# A minibinder interface on a Burkholderiales response regulator

A glutamate stands out at the binding site of this Burkholderiales response regulator, carrying its charge on a helix amid leucines and methionine. A proline-bearing loop and a second helix adjoin it, and a 71-residue minibinder lays two helices across this surface.

Target sequence: MNIPNTQDGPTAERHVLYVEDQPLNVMLMEELFRSEPQWRLHVASDGASALEALRTLRPDLMLIDMHLPDTDGHRLLQAIMARSEGGRPCAPCIALSADAMPEQIAEARQTGFDDYWTKPIDVAVVLTQLHRWLKA

Starting binder sequence: SSFEEQMRQLGRQVDLALRNLRNAAEQWPHLNEEEQREIGELLAKEFSILGRVFDRILELEERERERRRRQ

The two are predicted to dock like this:
Amino acid sequence: MNIPNTQDGPTAERHVLYVEDQPLNVMLMEELFRSEPQWRLHVASDGASALEALRTLRPDLMLIDMHLPDTDGHRLLQAIMARSEGGRPCAPCIALSADAMPEQIAEARQTGFDDYWTKPIDVAVVLTQLHRWLKA
Amino acid sequence: SSFEEQMRQLGRQVDLALRNLRNAAEQWPHLNEEEQREIGELLAKEFSILGRVFDRILELEERERERRRRQ
């Protein structure tokens, strides 16, 4: 008897929500995604637009800048959880920040972030991590 | 200023890209054919990123020059 074929799953388009207000960082991430045809990047420039996008988008991964013009990443994740069934986001949530202090990393984990990436965006590191998080 | 802050951010991105290119160059003689292909693809992304960064630098310089003329 056949084991279910997961080929459809691994070839399915993956959706990433990137919450970032700095045009340079958006440009870098867009360029990173350009050669990855199975990944789709969705950009929100602030917390409010991220919450609006999540009304219809079910991302496979969320990348959340900790410093946003209308809120911070902690408050945004808390708002996402409050609107989510069971109090859990629909996908893993990664914090992005220029701050690498252990206290900031620990605080992000306490809020519920699954990982913490530091800036500036290192192409090799981020690409590796995207492959890791977006594998089925 | 916003101009100075953006230029510092772009400079950090250039510095990072150059470090990654240098690291790849150091590894290159020790890589097999498959590894060279993989690193080559990564380098292509780094060059593309660097090109976009320099495009943004030129855009910011032109905007700042125009702003100063208008004061």

All structures and changes in binding described here come from computation, not measurement. Target residues are labelled as such; all others belong to the binder.

## Helix 1 and the target's proline loop

The first mutant carries R12V, replacing a helix 1 arginine that has no stable contact with the target. Modelling suggests that the binder gains a great deal of affinity. V12 rests against target P120, while the contacts of Q9 with target L24 and E46 with target V123 drop away. A compact, nonpolar side chain probably suits the proline ring better than a long, charged one. This mutant becomes the running best.

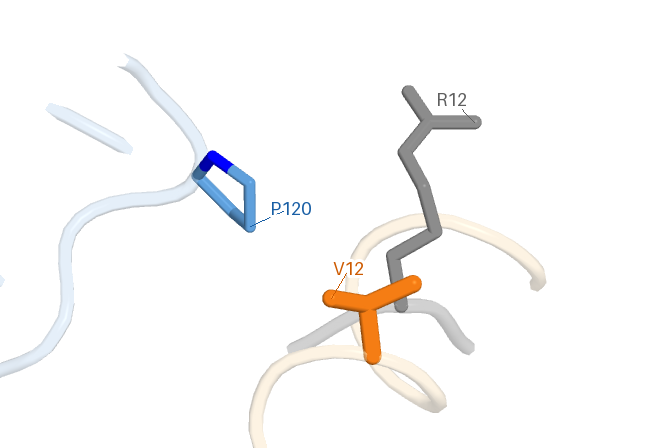
R12V beside target P120, with the old side chain in gray, the new one in orange and the target in blue. In every panel, a dashed line is a polar contact in that particular model; the text counts only contacts that most of the models share.

V12W/Q13W/L16I/I49N alters both helices. V12 touches target P120, and L16 touches target P120 and D122. Q13 lies against target L28 and hydrogen-bonds to the backbone of target I121, while I49, on helix 2, meets target L28, E31 and V123. The mutant is predicted to associate far less readily than the running best and is set aside. It yields no reliable bound structure. Two tryptophans may crowd the interface, and asparagine may be too polar for position 49, but their effects cannot be separated.

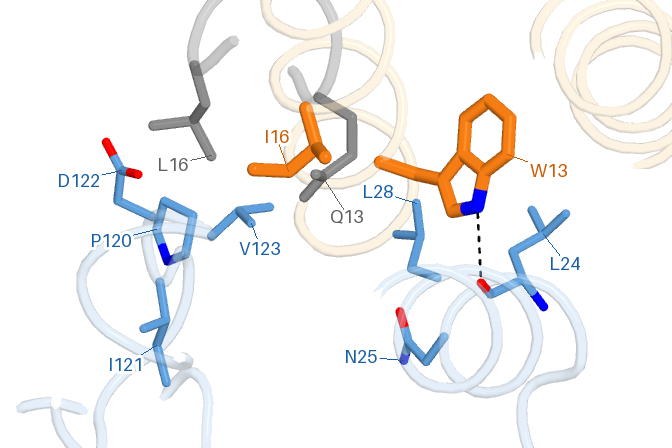
Q13W and L16I near target L24, L28 and P120 through V123.

## The flanks of the interface

In Q6L/L16I/E46F/R56F, L16I appears in different company. Q6 has no consistent partner, L16 lies on target P120 and D122, E46 sits near the like charge of target D122, and R56 grazes target M27. Its predicted binding is judged better than that of the running best, and all four replacements are carried forward.

L6 now covers target L24 and M27, I16 keeps the loop contacts, F46 meets target V123 and A124, and F56 finds no lasting partner. Q9 regains target L24 and L42 reaches target L127, while L10 loosens from target L24. K45 trades its hydrogen bonds to target L32 and S35 for packing against the serine. Added hydrophobic contact and relief of charge repulsion are plausible causes, though no single replacement can take the credit.

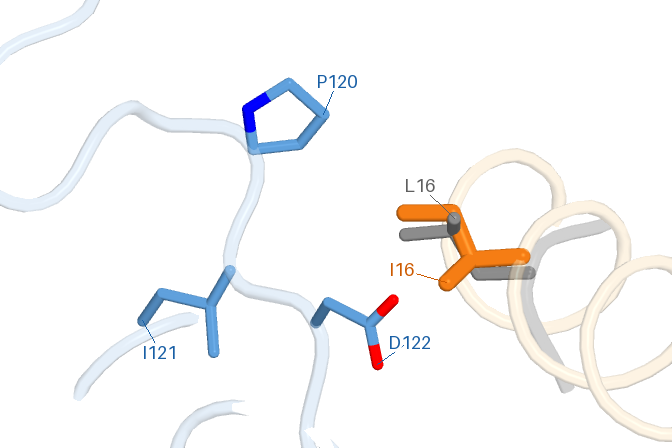
L16I beside target P120, I121 and D122.

## The middle of helix 1

L10E puts an acid in place of a leucine that now only brushes target L24. Introducing it sharply decreases predicted affinity, so L10 stays. The mutant cannot be placed on the target with confidence. So light a contact hardly explains the loss; the charge may be costly beside a nonpolar surface, or the leucine may support the binder's own fold.

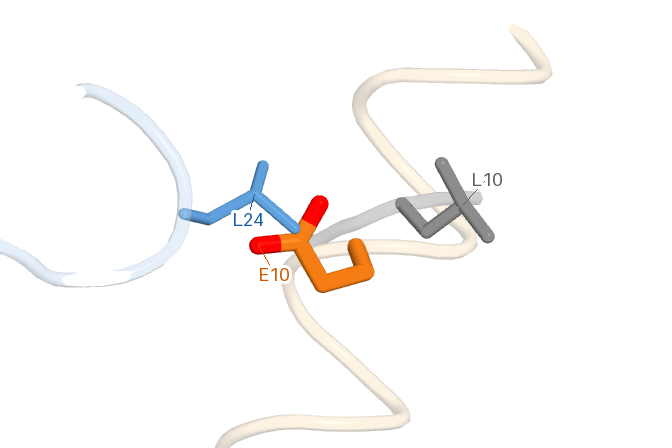
L10E near target L24, with the mutant laid onto the earlier design's pose.

Q13N shortens by one methylene the side chain that touches target L28 and bonds to the backbone of target I121. Against the running best, modelled binding is far weaker, and Q13 is kept. No dependable pose emerges. The shorter amide may fall short of a hydrogen bond that this version of the binder relies on.

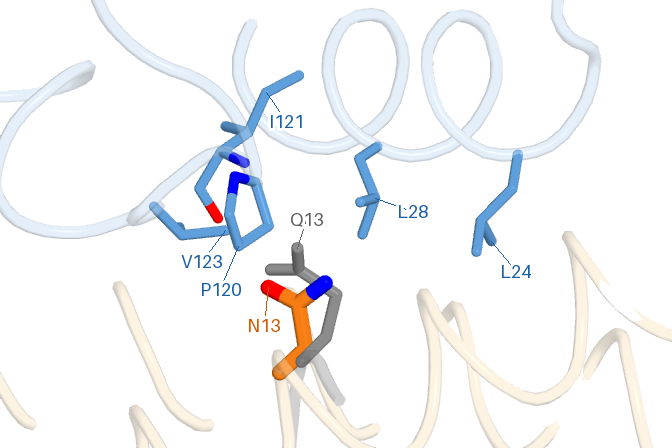
Q13N among target L24, L28, P120, I121 and V123.

## Polar contacts and the outer surface

Q13M/N20R/R52E/F56I replaces the same glutamine along with N20, which hydrogen-bonds to target D122, and R52, which packs against target E31, forms a salt bridge with it and bonds to its backbone. F56 has no regular partner. Together these replacements are predicted to strongly disfavor binding, and none is kept. The bound arrangement is uncertain, but methionine cannot reproduce the amide's hydrogen bond, and E52 would probably repel target E31.

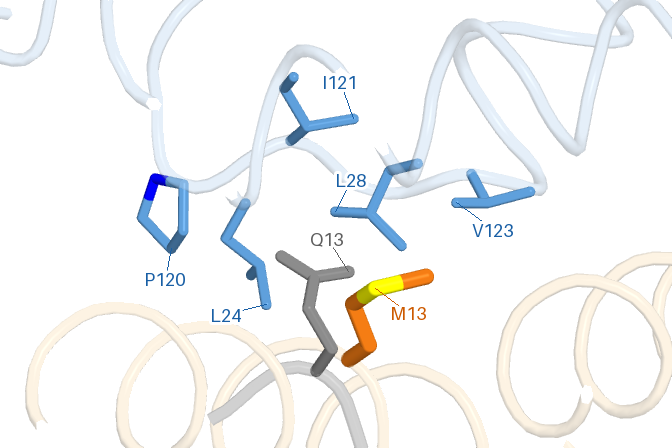
Q13M, laid onto the earlier design's pose, near target L24, L28, P120, I121 and V123.

E66A removes a charge near the end of helix 2, away from the interface. Modelling suggests that the binder retains about the same affinity. Alanine makes no target contact either, which likely explains the result, and the running best stands.

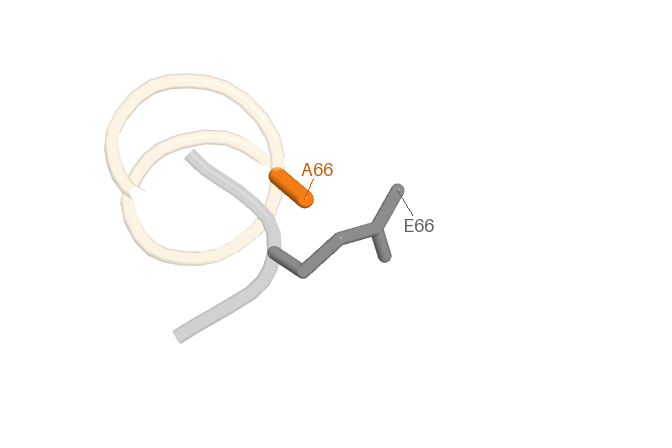
E66A, with no target residue close enough to be drawn.

## The two ends of the helix 1 contact

L6F enlarges the leucine lying on target L24 and M27. This mutant is expected to associate far less readily than the running best, so L6 remains. F6 keeps both contacts and adds target P23, while L10 takes over from Q9 against target L24. The contacts alone do not explain the loss, although the rigid ring may shift how helix 1 sits.

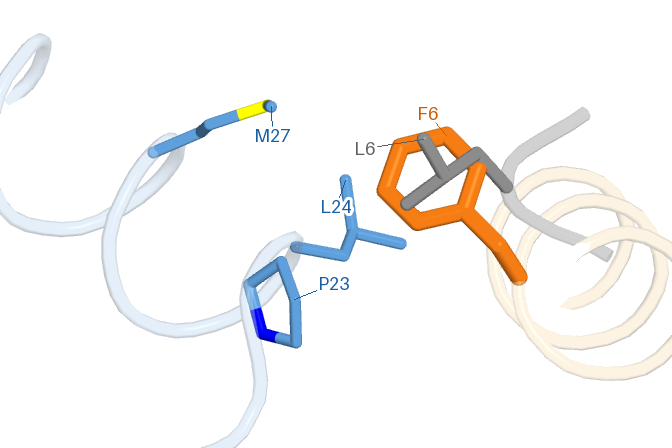
L6F against target P23, L24 and M27.

R19K changes an arginine that forms a salt bridge with target D122 in this model. Compared with the running best, its computed binding is judged about equivalent, and it is not adopted. K19 holds no steady contact, suggesting that the bridge contributes little.

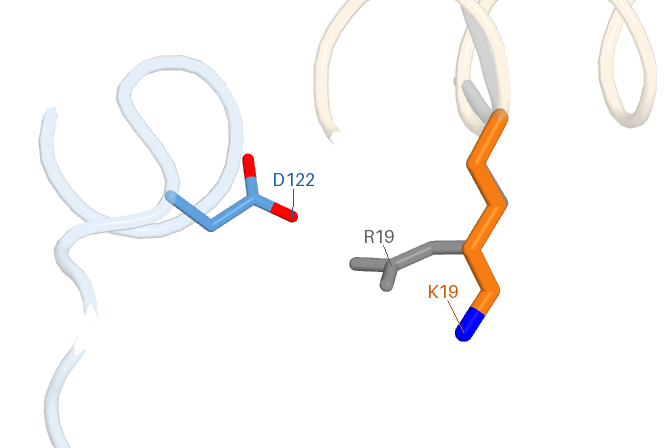
R19K near target D122.

## Around target L28 and E31

I49L moves the branch point of a side chain seated on target E31 and L32. Introducing it greatly decreases predicted affinity, and I49 stays. Leucine keeps both partners and also reaches target L28, so lost contact is not the explanation. The shape of the β-branched isoleucine may simply fit this spot better.

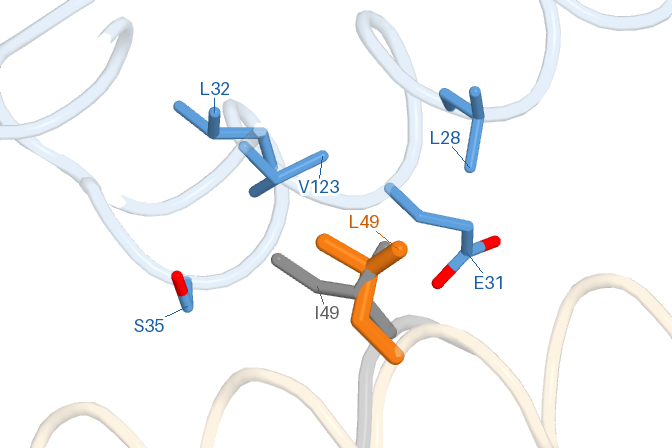
I49L among target L28, E31, L32, S35 and V123.

F56R returns the starting arginine to a position where phenylalanine has no persistent contact. Against the running best, predicted binding is stronger, and this mutant takes its place. R56 lies along target M27 and E31 and forms salt bridges with target E30 and E31, while I57 also reaches target M27. Arginine seems suited to this mixed surface, offering an aliphatic stem to the methionine and a positive tip to the acids. The earlier group containing R56F therefore probably gained in spite of that replacement.

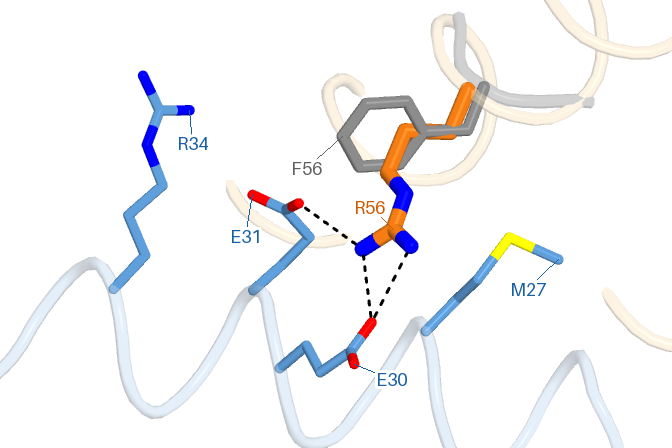
F56R beside target M27, E30, E31 and R34.

S1P/Q13N/I39T/F54L revisits Q13, the partner of target L28 and I121, along with three residues that have no stable target contact. The combination has a roughly neutral influence on predicted binding and is not carried forward. P1, at the binder's tip, touches target P23; N13 keeps target L28 but loses the backbone bond; T39 and L54 remain unengaged. Since Q13N alone is very costly in the earlier background, the new proline contact, the restored R56 or the other replacements may compensate. The hydrogen bond is apparently dispensable in some settings.

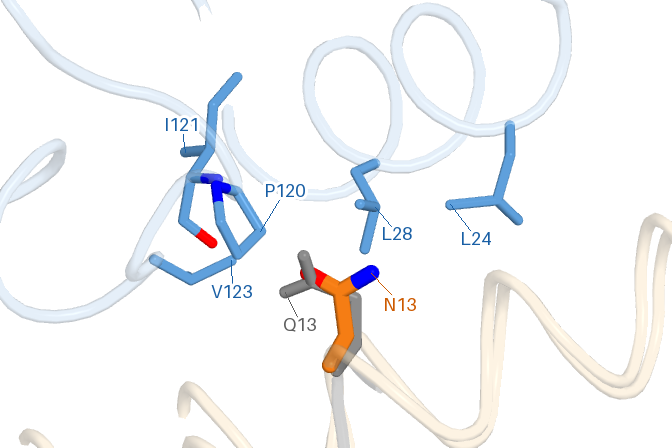
Q13N with target L24, L28, P120, I121 and V123.

L6A/F46Y/I49R/R56K changes four interface residues. L6 touches target L24 and M27, F46 target V123 and A124, I49 target E31 and L32, and R56 target M27, E30 and E31. Modelling suggests that the binder loses much of its affinity, and the mutant is dropped. With no trustworthy pose, the cause is open: alanine offers less nonpolar surface, and arginine brings bulk and charge to position 49.

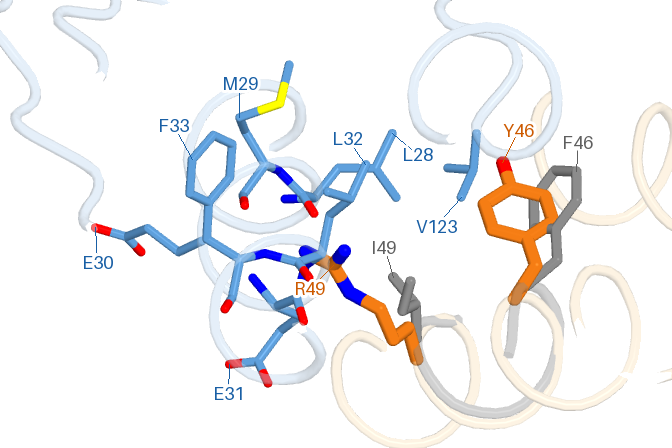
I49R and F46Y, laid onto the earlier design's pose, near target L28, E31, L32 and V123.

I49R alone replaces the isoleucine on target E31 and L32. The mutant is predicted to associate far less readily than the running best, which is retained. R49 keeps both partners and hydrogen-bonds to target S35. L10 gains target L24, but L6 loses target M27, and L42 loses target A124 and L127. Accommodating arginine seems to disturb packing elsewhere, which, like I49L, points to a strict shape requirement.

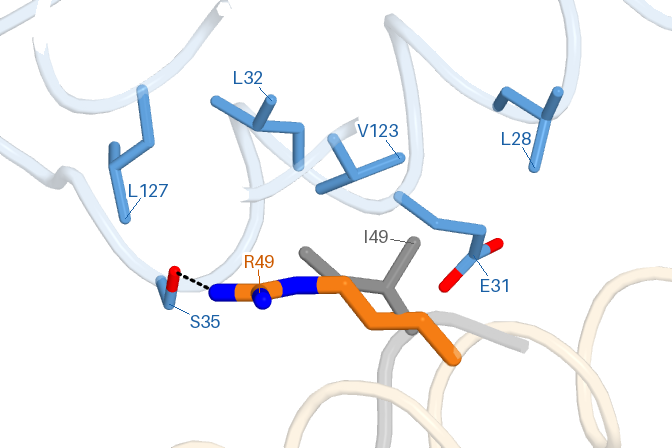
I49R among target L28, E31, L32, S35, V123 and L127.

## The edge near target A124

L42I changes the helix 2 leucine that contacts target A124 and L127. Its modelled binding is judged about equal to that of the running best, so L42 stays. I42 holds only target A124, and K45 slips off target S35. These peripheral contacts appear to tolerate some rearrangement.

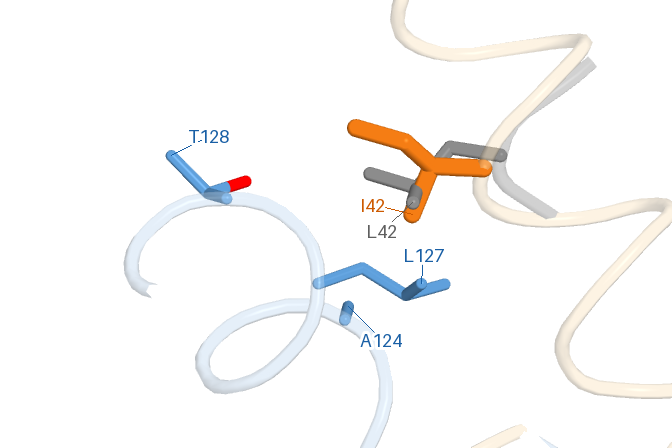
L42I beside target A124, L127 and T128.

N20H replaces the helix 1 asparagine that hydrogen-bonds to target D122. Introducing it leaves predicted affinity essentially unchanged, and N20 is kept. Histidine preserves the bond and adds packing against target D122 and A124, so either residue can apparently serve as the donor.

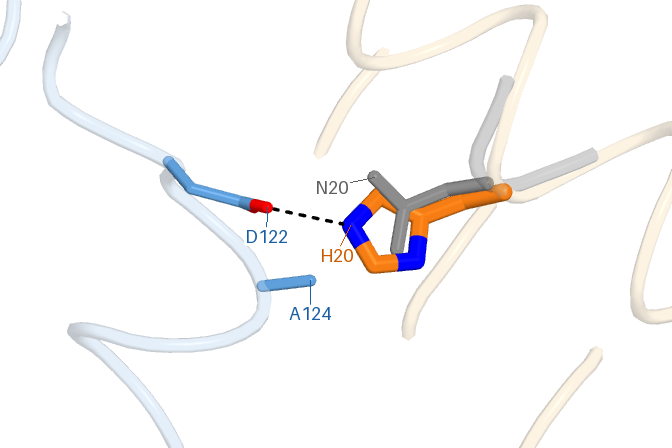
N20H beside target D122 and A124.

## The whole interface

The best design overall is the F56R mutant, which differs from the start by Q6L/R12V/L16I/E46F. It is predicted to bind far better than the starting binder, with a confidently modelled interface.

Final binder sequence: SSFEELMRQLGVQVDIALRNLRNAAEQWPHLNEEEQREIGELLAKFFSILGRVFDRILELEERERERRRRQ

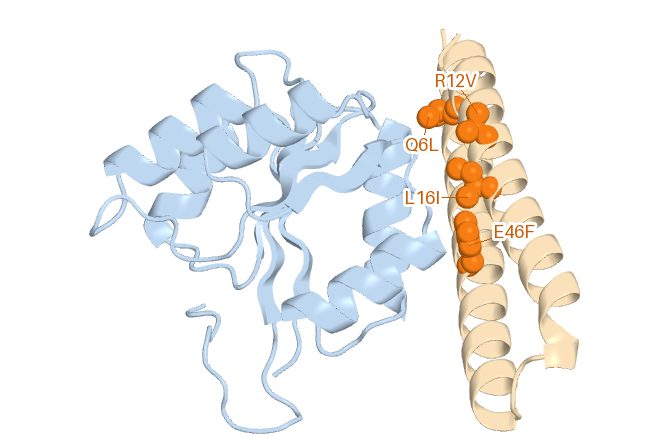
The final complex, with the target in pale blue, the binder in pale orange and side chains that differ from the start as orange spheres.

On helix 1, the predictions favor aliphatic side chains: valine at 12 against target P120, the clearest single gain, and leucine at 6 over target L24 and M27. Glutamine is the safest choice at 13, where it reaches the backbone of target I121. On helix 2, they favor isoleucine at 49 and arginine at 56, with R52 also engaging target E31 and with V53 and I57 covering target M27. I16 and F46 fit around target P120 to A124, though their support comes only from a combined mutant.

Positions 19, 20, 42 and 66 tolerate the single replacements tried. The predictions argue against an acid at 10, phenylalanine at 6, and leucine or arginine at 49. At 6 and 49 especially, they favor a side chain of fitting shape over one that merely touches more of the target.